# Reshaping an antibody Fv against a barstar-domain protein

The target is a Planctomycetota protein containing a barstar (barnase inhibitor) domain, and the sequence here may be just one domain of it.

Target sequence: MLIRIDARRLTDAAGLHATLSEVLGFPAGYGKNLDALVDCLTHLDDPKAGMTKVHVLPGQVALLVIDHLTGKSAKEAAQVTALLDAVAFVNWRRLEKGQPPVLAVAYDHG

Starting Fv: VH: EVQLLESGGGLVQPGGSLRLSCAASGFTFSDYRMNWVRQAPGKGLEWVSSIESVSGTTYYADSVKGRFTISRDNSKNTLYLQMNSLRAEDTAVYYCAGLTWFSQKAVWGQGTTVTVSS VL: DIQMTQSPSSLSASVGDRVTITCRSSQRIVKFLNWYQQKPGKAPKLLIFVASKLQSGVPSRFRGSGSETDFTLTISGLQPEDSATYYCQQAFSYPFTFGGGTKVEIK

A model of the two together, with the target as the first chain:
């Protein structure tokens, strides 16, 4: 499964969370912070949790492709780093409990 | 000004029950993971329990699993800890804490004391 | 469970000294480590999060460093108000375990 994230929107935390909420379908009560992001992403393989509209099957990963990444803005870099930290956090916590990873991140210098 | 205020501590006999409350103000309570952390007299800090903000998923230290229940009421901006089958080793100051990884604010209450003694 | 080994358990130092407190995790925690300061009778106060980021209002003499399993809190130019107990906590995997603490005393 491939999900595109537009780096032109990654100018601040609000942009990051709005983008992820839109492309992954987070619920209306989404708190727009990294802890809430990790909470939602942890349930990507559990449709019944109601945390996302996008789901992965057991053993599958959601590939987050970052489009339009410029590498020229400290603000862009901060938000990309936050996304990478959240992905790493979710995957490592799952692996420590013997669960498969659910996320991967790639970028496209489009 | 973000504030957390714990209440409900007291003296209880072993095997008894107690319910702690934590009233939150100055921030959007429903947005944040909430935590209980305790500290026995003269000892270090011990994480007790967390409740996630979106899913409501709960986590517990092994020492309290099956005996303690964390819950939250977002309409009242209040976090709870139901403590059952209390033991002497549960004697501690219990802190309510809101923590986020991107926030430069970490909020702790002043603590409420639970004493489990015959 | 991830064990957090904090060292030393106590230290005594003079105003102006540089002190170093270490924290080692039994498993890789990347950089998801917090440092807290606690004074007697008070709640803990967050100093450092994500291993190296300084909490708002914390003096710049406090510095966090390290990653993976080995982390350090450094106080450069120790002040009288820094007399406290310091705790590390991994914030990576439940349970969010704390180190045993380091009591810092001023000579």
């Amino acid at each position: 499964m491939l999900i595109r994230i537009d780096a032109r929107r990654l100018t601040d935390a609000a942009g990051l969370h709005a983008t992820l909420s839109e492309v992954l379908g987070f619920p209306a009560g989404y708190g727009k912070n990294l802890d809430a992001l990790v909470d939602c992403l942890t349930h990507l393989d559990d449709p019944k949790a109601g945390m996302t509209k996008v789901h992965v099957l057991p053993g599958q990963v959601a590939l987050l492709v970052i489009d339009h990444l410029t590498g020229k803005s400290a603000k862009e870099a901060a938000q990309v780093t936050a996304l990478l930290d959240a992905v790493a956090f979710v995957n490592w916590r799952r692996l420590e409990k013997g669960q498969p990873p659910v996320l991967a991140v790639a970028y496209d210098h489009g | 000004e973000v504030q957390l205020l714990e209440s409900g501590g007291g003296l209880v006999q072993p095997g008894g029950s107690l319910r702690l409350s934590c009233a939150a103000s100055g921030f959007t309570f429903s947005d944040y993971r909430m935590n209980w952390v305790r500290q026995a007299p003269g000892k270090g800090l011990e994480w007790v329990s967390s409740i996630e903000s979106v899913s409501g998923t709960t986590y517990y230290a092994d020492s309290v699993k099956g005996r303690f229940t964390i819950s939250r009421d977002n309409s009242k901006n209040t976090l709870y800890l139901q403590m059952n089958s209390l033991r002497a080793e549960d004697t501690a100051v219990y802190y309510c804490a809101g923590l986020t990884w991107f926030s430069q604010k970490a909020v702790w209450g002043q603590g409420t004391t639970v004493t489990v003694s015959s | 469970d991830i064990q957090m080994t904090q060292s030393p358990s106590s230290l005594s130092a003079s105003v102006g000294d540089r002190v170093t407190i270490t924290c080692r995790s039994s498993q890789r925690i990347v950089k998801f480590l917090n440092w807290y300061q606690q004074k007697p009778g008070k709640a803990p106060k967050l100093l450092i999060f994500v291993a190296s980021k300084l909490q708002s209002g914390v003096p710049s003499r406090f510095r966090g460093s390290g990653s993976e399993t080995d982390f350090t809190l450094t106080i450069s130019g120790l002040q009288p108000e820094d007399s406290a107990t310091y705790y590390c906590q991994q914030a990576f995997s439940y349970p969010f375990t704390f180190g045993g603490g380091t009591k810092v005393e001023i000579k």

The site is mostly helical. One stretch presents the acidic D35 and D39 among L34, A36, V38 and C40, while another carries the aromatic F89 and W92 alongside D85, A86, R93 and E96. Loops contribute P27, Y30, G31, N33 and M51.

Binder residues take the prefix H: or L: for the heavy or light chain, and unprefixed residues are the target's. Numbering runs sequentially along each chain. All structures are models, and all effects on binding are computed from them rather than measured.

## 1. H:F102L/L:S93Y

H:F102L/L:S93Y is predicted to be about affinity-neutral, so the starting Fv remains the current lead. In CDR-H3, leucine keeps the phenylalanine's contact with L34, reaches V38 and A86, and makes a backbone hydrogen bond to D35, which H:S103 now also bonds. In CDR-L3, where serine only grazes R93, tyrosine lies against R93, E96 and K97 and bonds to the target backbone. The extra contacts bring no clear gain, for reasons the model leaves open.

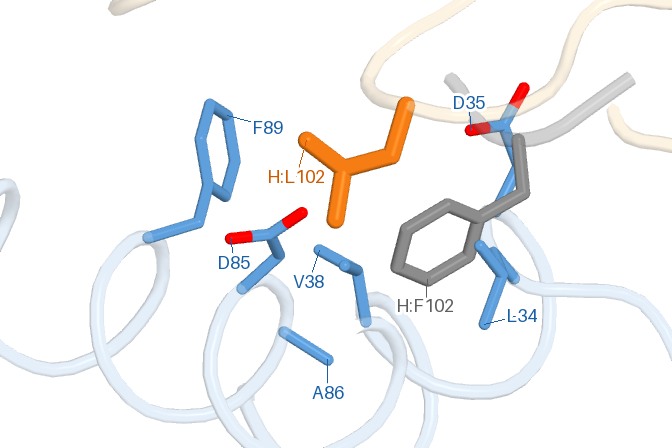
H:F102L near L34, V38 and A86, with the old binder laid onto the new pose, the old side chain gray, the new one orange and target residues blue. In every panel, a dashed line is a polar contact in that particular model; a bond that most other predictions lack is treated as absent in the text.

## 2. H:V54W/L:F32Y

H:V54W/L:F32Y is expected to make the Fv a tighter binder, and this candidate becomes the current lead. In CDR-H2, tryptophan retains P27, Y30, A36 and M51 and spreads onto G29 and G31, giving up valine's contact with C40 and backbone hydrogen bond to D39. In CDR-L1, tyrosine rests on F89 just as phenylalanine does. A flat indole suits a glycine-rich loop, but either replacement could be responsible.

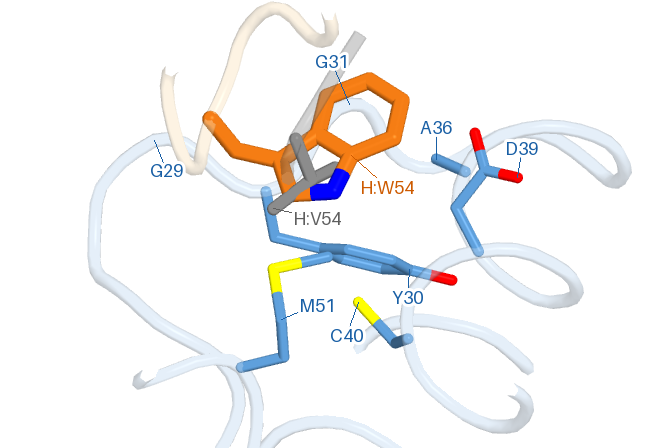
H:V54W beside G29, Y30, G31, A36 and M51.

## 3. L:R28K/L:Y32N

The predicted grip of L:R28K/L:Y32N loosens sharply, and the model cannot place this candidate reliably. In the current lead, which stands, L:R28 lies against W92 and forms a salt bridge with E96, while L:Y32 covers F89. Lysine keeps the charge without the flat guanidinium, and asparagine has no ring, so both may erode CDR-L1 packing.

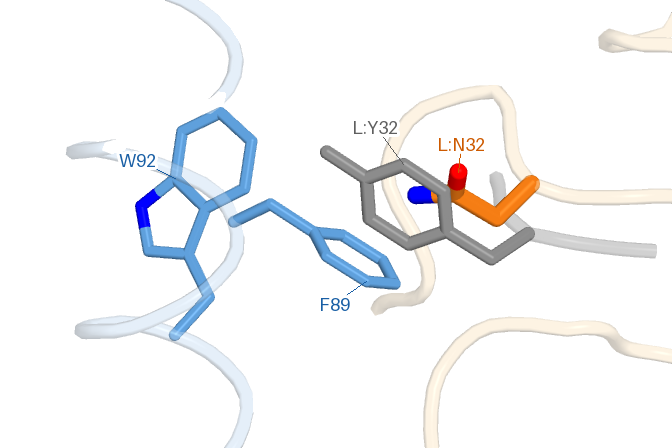
L:Y32N next to F89 and W92.

## 4. H:S30L/H:W101M

For H:S30L/H:W101M, computed binding strength shrinks greatly, leaving no trustworthy pose, and the pair is dropped. H:S30 in CDR-H1 only brushes G29. H:W101 in CDR-H3, however, packs against D35, V38, F89 and R93 and hydrogen-bonds to both D35 and D39. Methionine lacks the indole's breadth and its NH donor, making it the likelier cause, though this is not isolated.

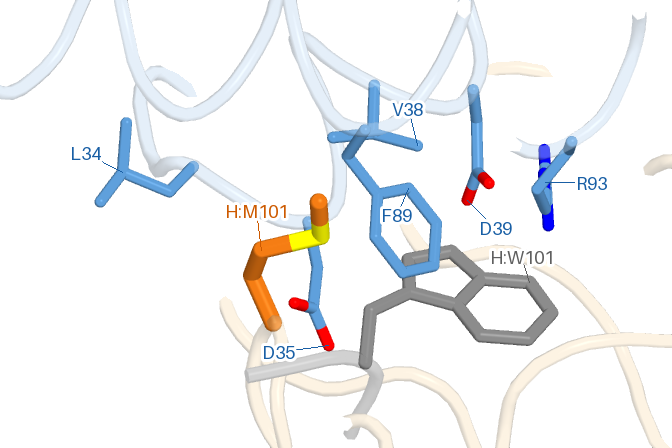
H:W101M laid onto the earlier pose, among D35, V38, D39, F89 and R93.

## 5. H:R33S/L:S93K

The modelled interaction with H:R33S/L:S93K suffers badly, with no settled pose, and the current lead stays. H:R33 in CDR-H1 forms salt bridges with D35 and D39, which serine cannot do. Lysine at L:93 meanwhile puts positive charge near R93, which the original serine scarcely meets. Lost attraction and added repulsion are both plausible.

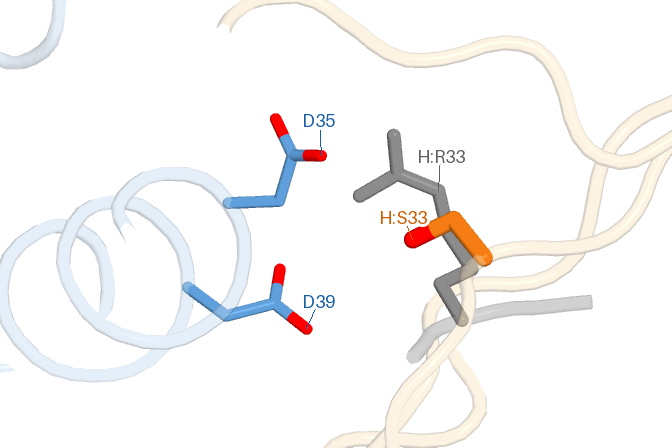
H:R33S opposite D35 and D39.

## 6. H:F102Q/L:R28K

H:F102Q/L:R28K is predicted to be strongly affinity-reducing and is discarded without a dependable pose. In the current lead, H:F102 sits against L34, V38, D85 and F89, a largely nonpolar patch that probably suits glutamine poorly. Lysine may also disturb the hold of L:R28 on W92 and E96.

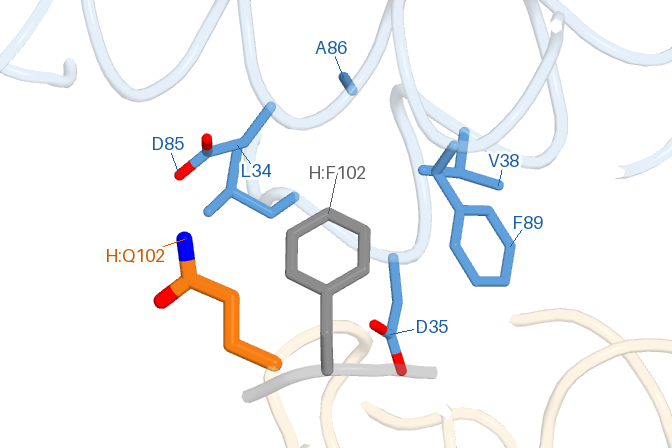
H:F102Q laid onto the earlier pose, near L34, V38, D85 and F89.

## 7. L:F92S/L:S93E

L:F92S/L:S93E is expected to give a much looser binder, whose placement is uncertain, and it is not kept. L:F92 in CDR-L3 contacts W92, R93 and E96 and makes a backbone hydrogen bond to R93. Serine removes most of that packing surface. Glutamate at L:93 could in principle pair with R93, but does not rescue this candidate.

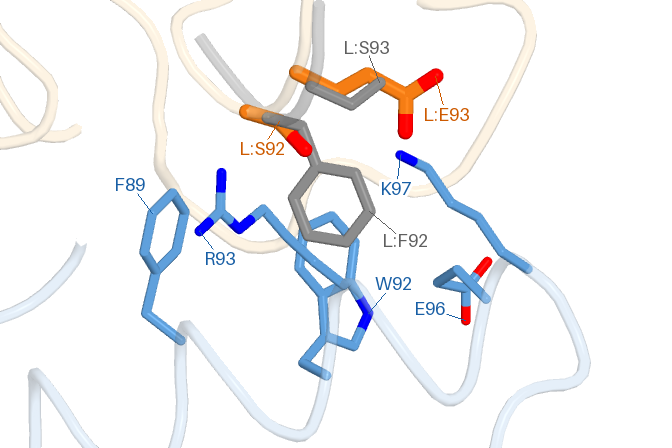
L:F92S/L:S93E alongside W92, R93, E96 and K97.

## 8. H:Y59R/L:F92L

The computed grip of H:Y59R/L:F92L loosens greatly, no convincing complex emerges, and the current lead holds. H:Y59 in CDR-H2 hydrogen-bonds to the target's H43, and arginine changes both reach and charge there. Leucine keeps L:92 hydrophobic but removes the ring lying against W92 and R93. The two effects cannot be separated.

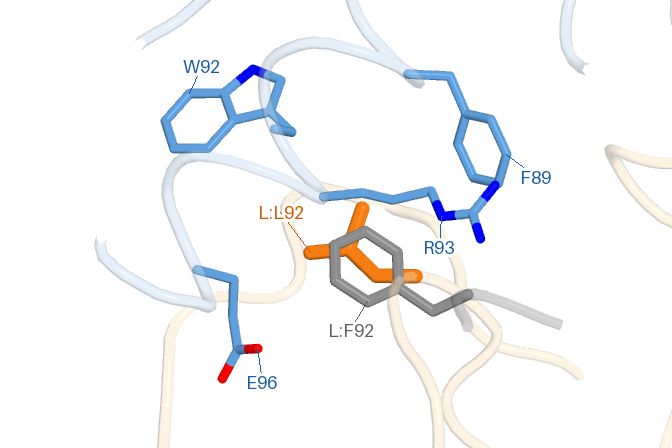
L:F92L facing F89, W92, R93 and E96.

## 9. H:D31R/H:F102Y

For H:D31R/H:F102Y, predicted binding strength falls steeply, and the candidate is set aside with its pose unresolved. H:D31 in CDR-H1 rests on G31 and makes a backbone hydrogen bond to N33, where a long, oppositely charged arginine may fit poorly. Tyrosine at H:102 could also pay a price for burying a hydroxyl near L34, V38 and F89.

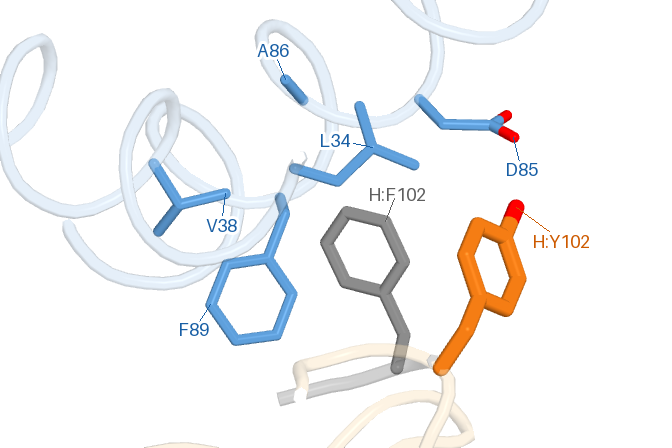
H:F102Y laid onto the earlier pose, beside L34, V38 and F89.

## 10. H:S103N

The modelled interaction with H:S103N suffers, so serine stays. This CDR-H3 serine just grazes D35, whereas asparagine finds no lasting contact. H:D31 also loses its packing with G31, and H:Y32 with N33, suggesting that the larger side chain shifts how CDR-H1 sits.

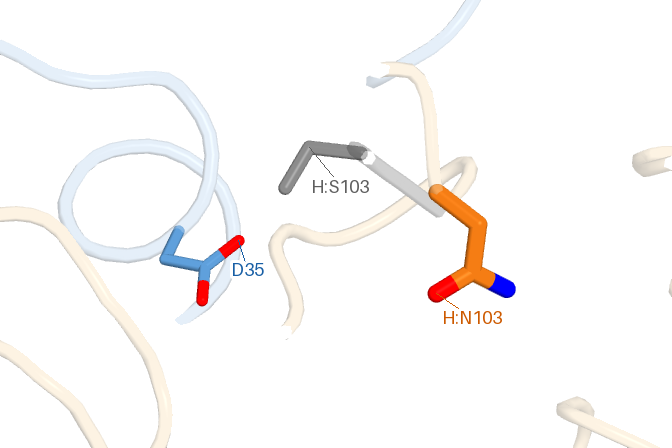
H:S103N near D35.

## 11. H:K105G

H:K105G is predicted to be affinity-enhancing and becomes the current lead. Neither residue at this CDR-H3 position touches the target consistently, and elsewhere H:W54 merely loses G31, so contacts do not explain the gain. Removing a charge or freeing the backbone may help the loop settle.

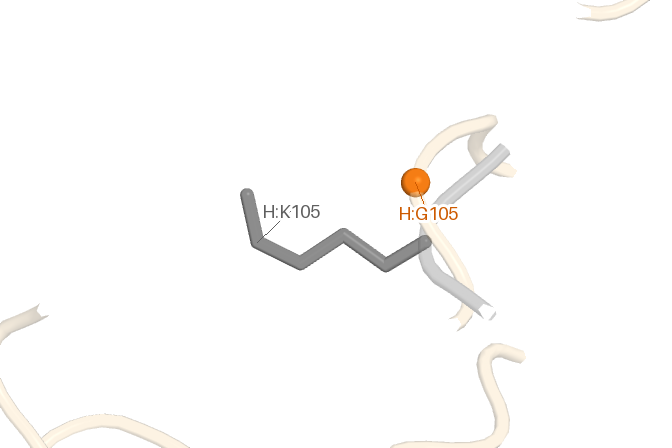
H:K105G, with no target residue close enough to be drawn.

## 12. H:S53G/H:W54V

H:S53G/H:W54V is expected to give a looser binder than the current lead and is not carried forward. Tryptophan at this stage covers P27, A36, D39, C40 and M51, while valine reaches only P27. H:53 has no stable target contact as serine or glycine, so any effect it has is probably through the shape of CDR-H2.

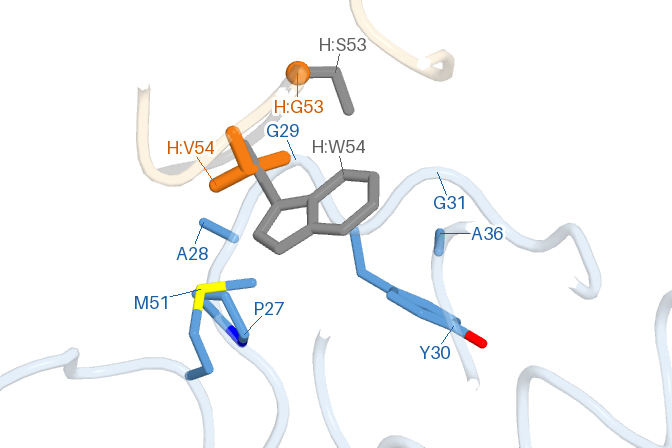
H:S53G/H:W54V by P27, Y30, A36 and M51.

## 13. H:W54V/H:T57S

The predicted grip of H:W54V/H:T57S tightens, making it the current lead. This time valine nestles among P27, Y30, A36, C40 and M51 and recovers its backbone hydrogen bond to D39. H:S55 also bonds to D39, while H:R33 and H:W101 release it. Serine at H:57 gives up threonine's faint touch on M51. The contrast with candidate 12 suggests that valine's fit depends on its CDR-H2 neighbours, whether through keeping H:S53, gaining H:S57 or both.

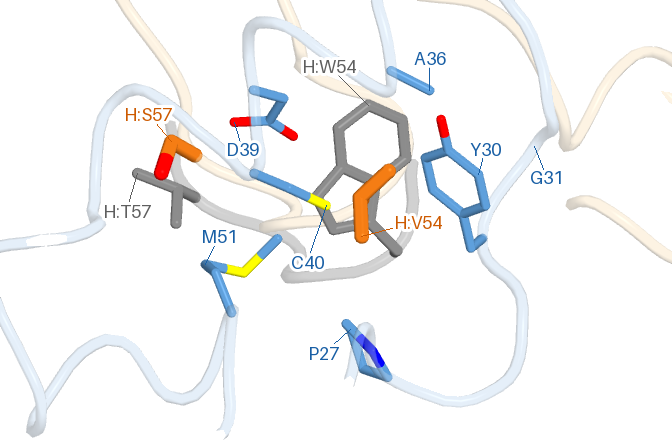
H:W54V/H:T57S with P27, Y30, A36, D39, C40 and M51.

## 14. H:F102A/L:F92L

For H:F102A/L:F92L, computed binding strength shrinks markedly, and the current lead stands. Alanine only skims L34, vacating the phenylalanine's patch across V38, D85, A86 and F89. Contacts around D35 rearrange, H:W101 leaves R93, and H:R33 comes close to that like charge. Leucine at L:92 preserves the old contacts and adds F89, so the alanine is the stronger suspect.

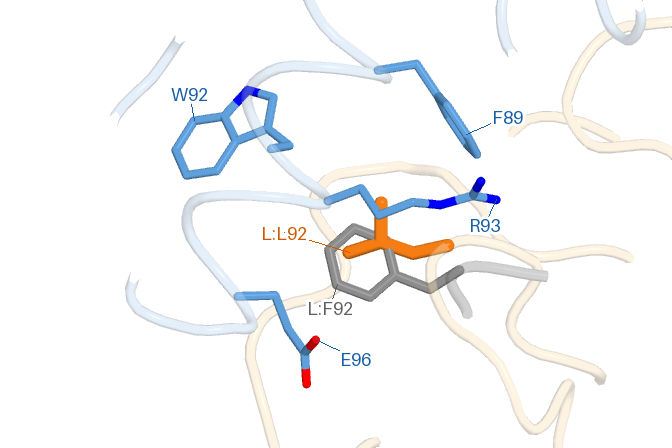
L:F92L against F89, W92, R93 and E96.

## 15. L:F92Y

The modelled interaction with L:F92Y suffers severely, so phenylalanine stays. Tyrosine lies against F89 and W92 but loses R93 and E96, including the backbone hydrogen bond. L:R28 stops packing against E96, and a new salt bridge from L:K31 to D85 does not compensate. The added hydroxyl apparently forces the ring into a different seat.

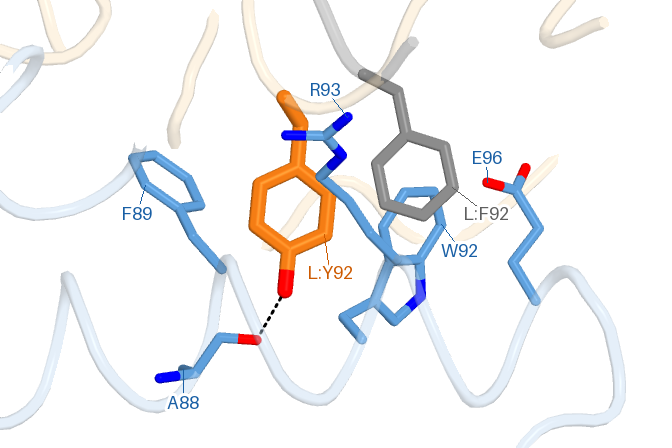
L:F92Y among A88, F89, W92, R93 and E96.

## 16. H:S103N

On the current lead, H:S103N is predicted to be strongly affinity-reducing and is again rejected. Serine's glancing contact, now with L34, disappears, and H:T100 comes off D35, although L:R28 gains W92. Together with candidate 10, this suggests little room for a larger residue here.

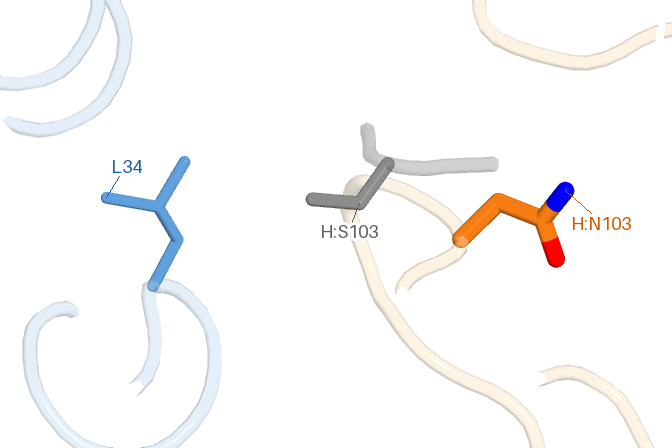
H:S103N near L34.

## The resulting design

Candidate 13 is the best overall, with predicted binding far better than the starting Fv's and a confidently modelled interface. It carries H:T57S/H:K105G/L:F32Y, with H:54 back at valine.

Final Fv: VH: EVQLLESGGGLVQPGGSLRLSCAASGFTFSDYRMNWVRQAPGKGLEWVSSIESVSGSTYYADSVKGRFTISRDNSKNTLYLQMNSLRAEDTAVYYCAGLTWFSQGAVWGQGTTVTVSS VL: DIQMTQSPSSLSASVGDRVTITCRSSQRIVKYLNWYQQKPGKAPKLLIFVASKLQSGVPSRFRGSGSETDFTLTISGLQPEDSATYYCQQAFSYPFTFGGGTKVEIK

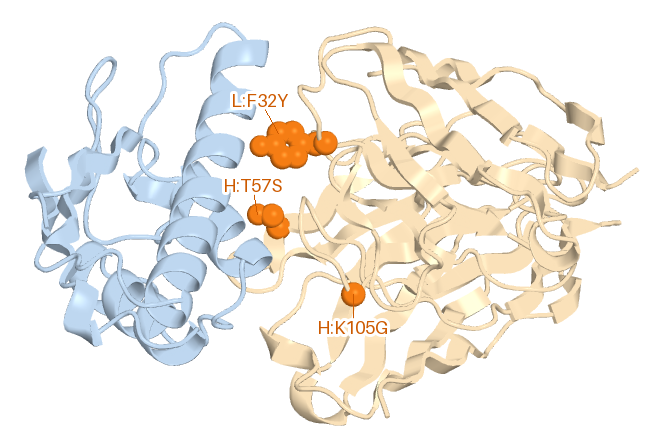
The whole final complex, with the target pale blue, the binder pale orange and side chains that differ from the start as orange spheres.

## What this target wants

The predictions favor aromatic bulk in CDR-H3, with H:W101 and H:F102 spanning the surface from L34 and V38 to F89. The acidic residues call for polar partners: a positive H:R33 at D35, and hydrogen bonds from H:V54 and H:S55 to D39. Either valine or tryptophan can supply hydrophobic packing at H:54, depending on its neighbours. On the light chain, they favor an aromatic L:32 on F89, phenylalanine at L:92 against W92 and R93, and arginine at L:28 paired with E96. At the margins, they prefer serine at H:103 and glycine at H:105.

The clearest replacements to avoid are L:F92Y and H:S103N, each unfavorable alone. Removing the rings at H:101 or L:32, making H:102 tiny or polar, or neutralizing H:R33 also looks risky, though that evidence comes from paired replacements.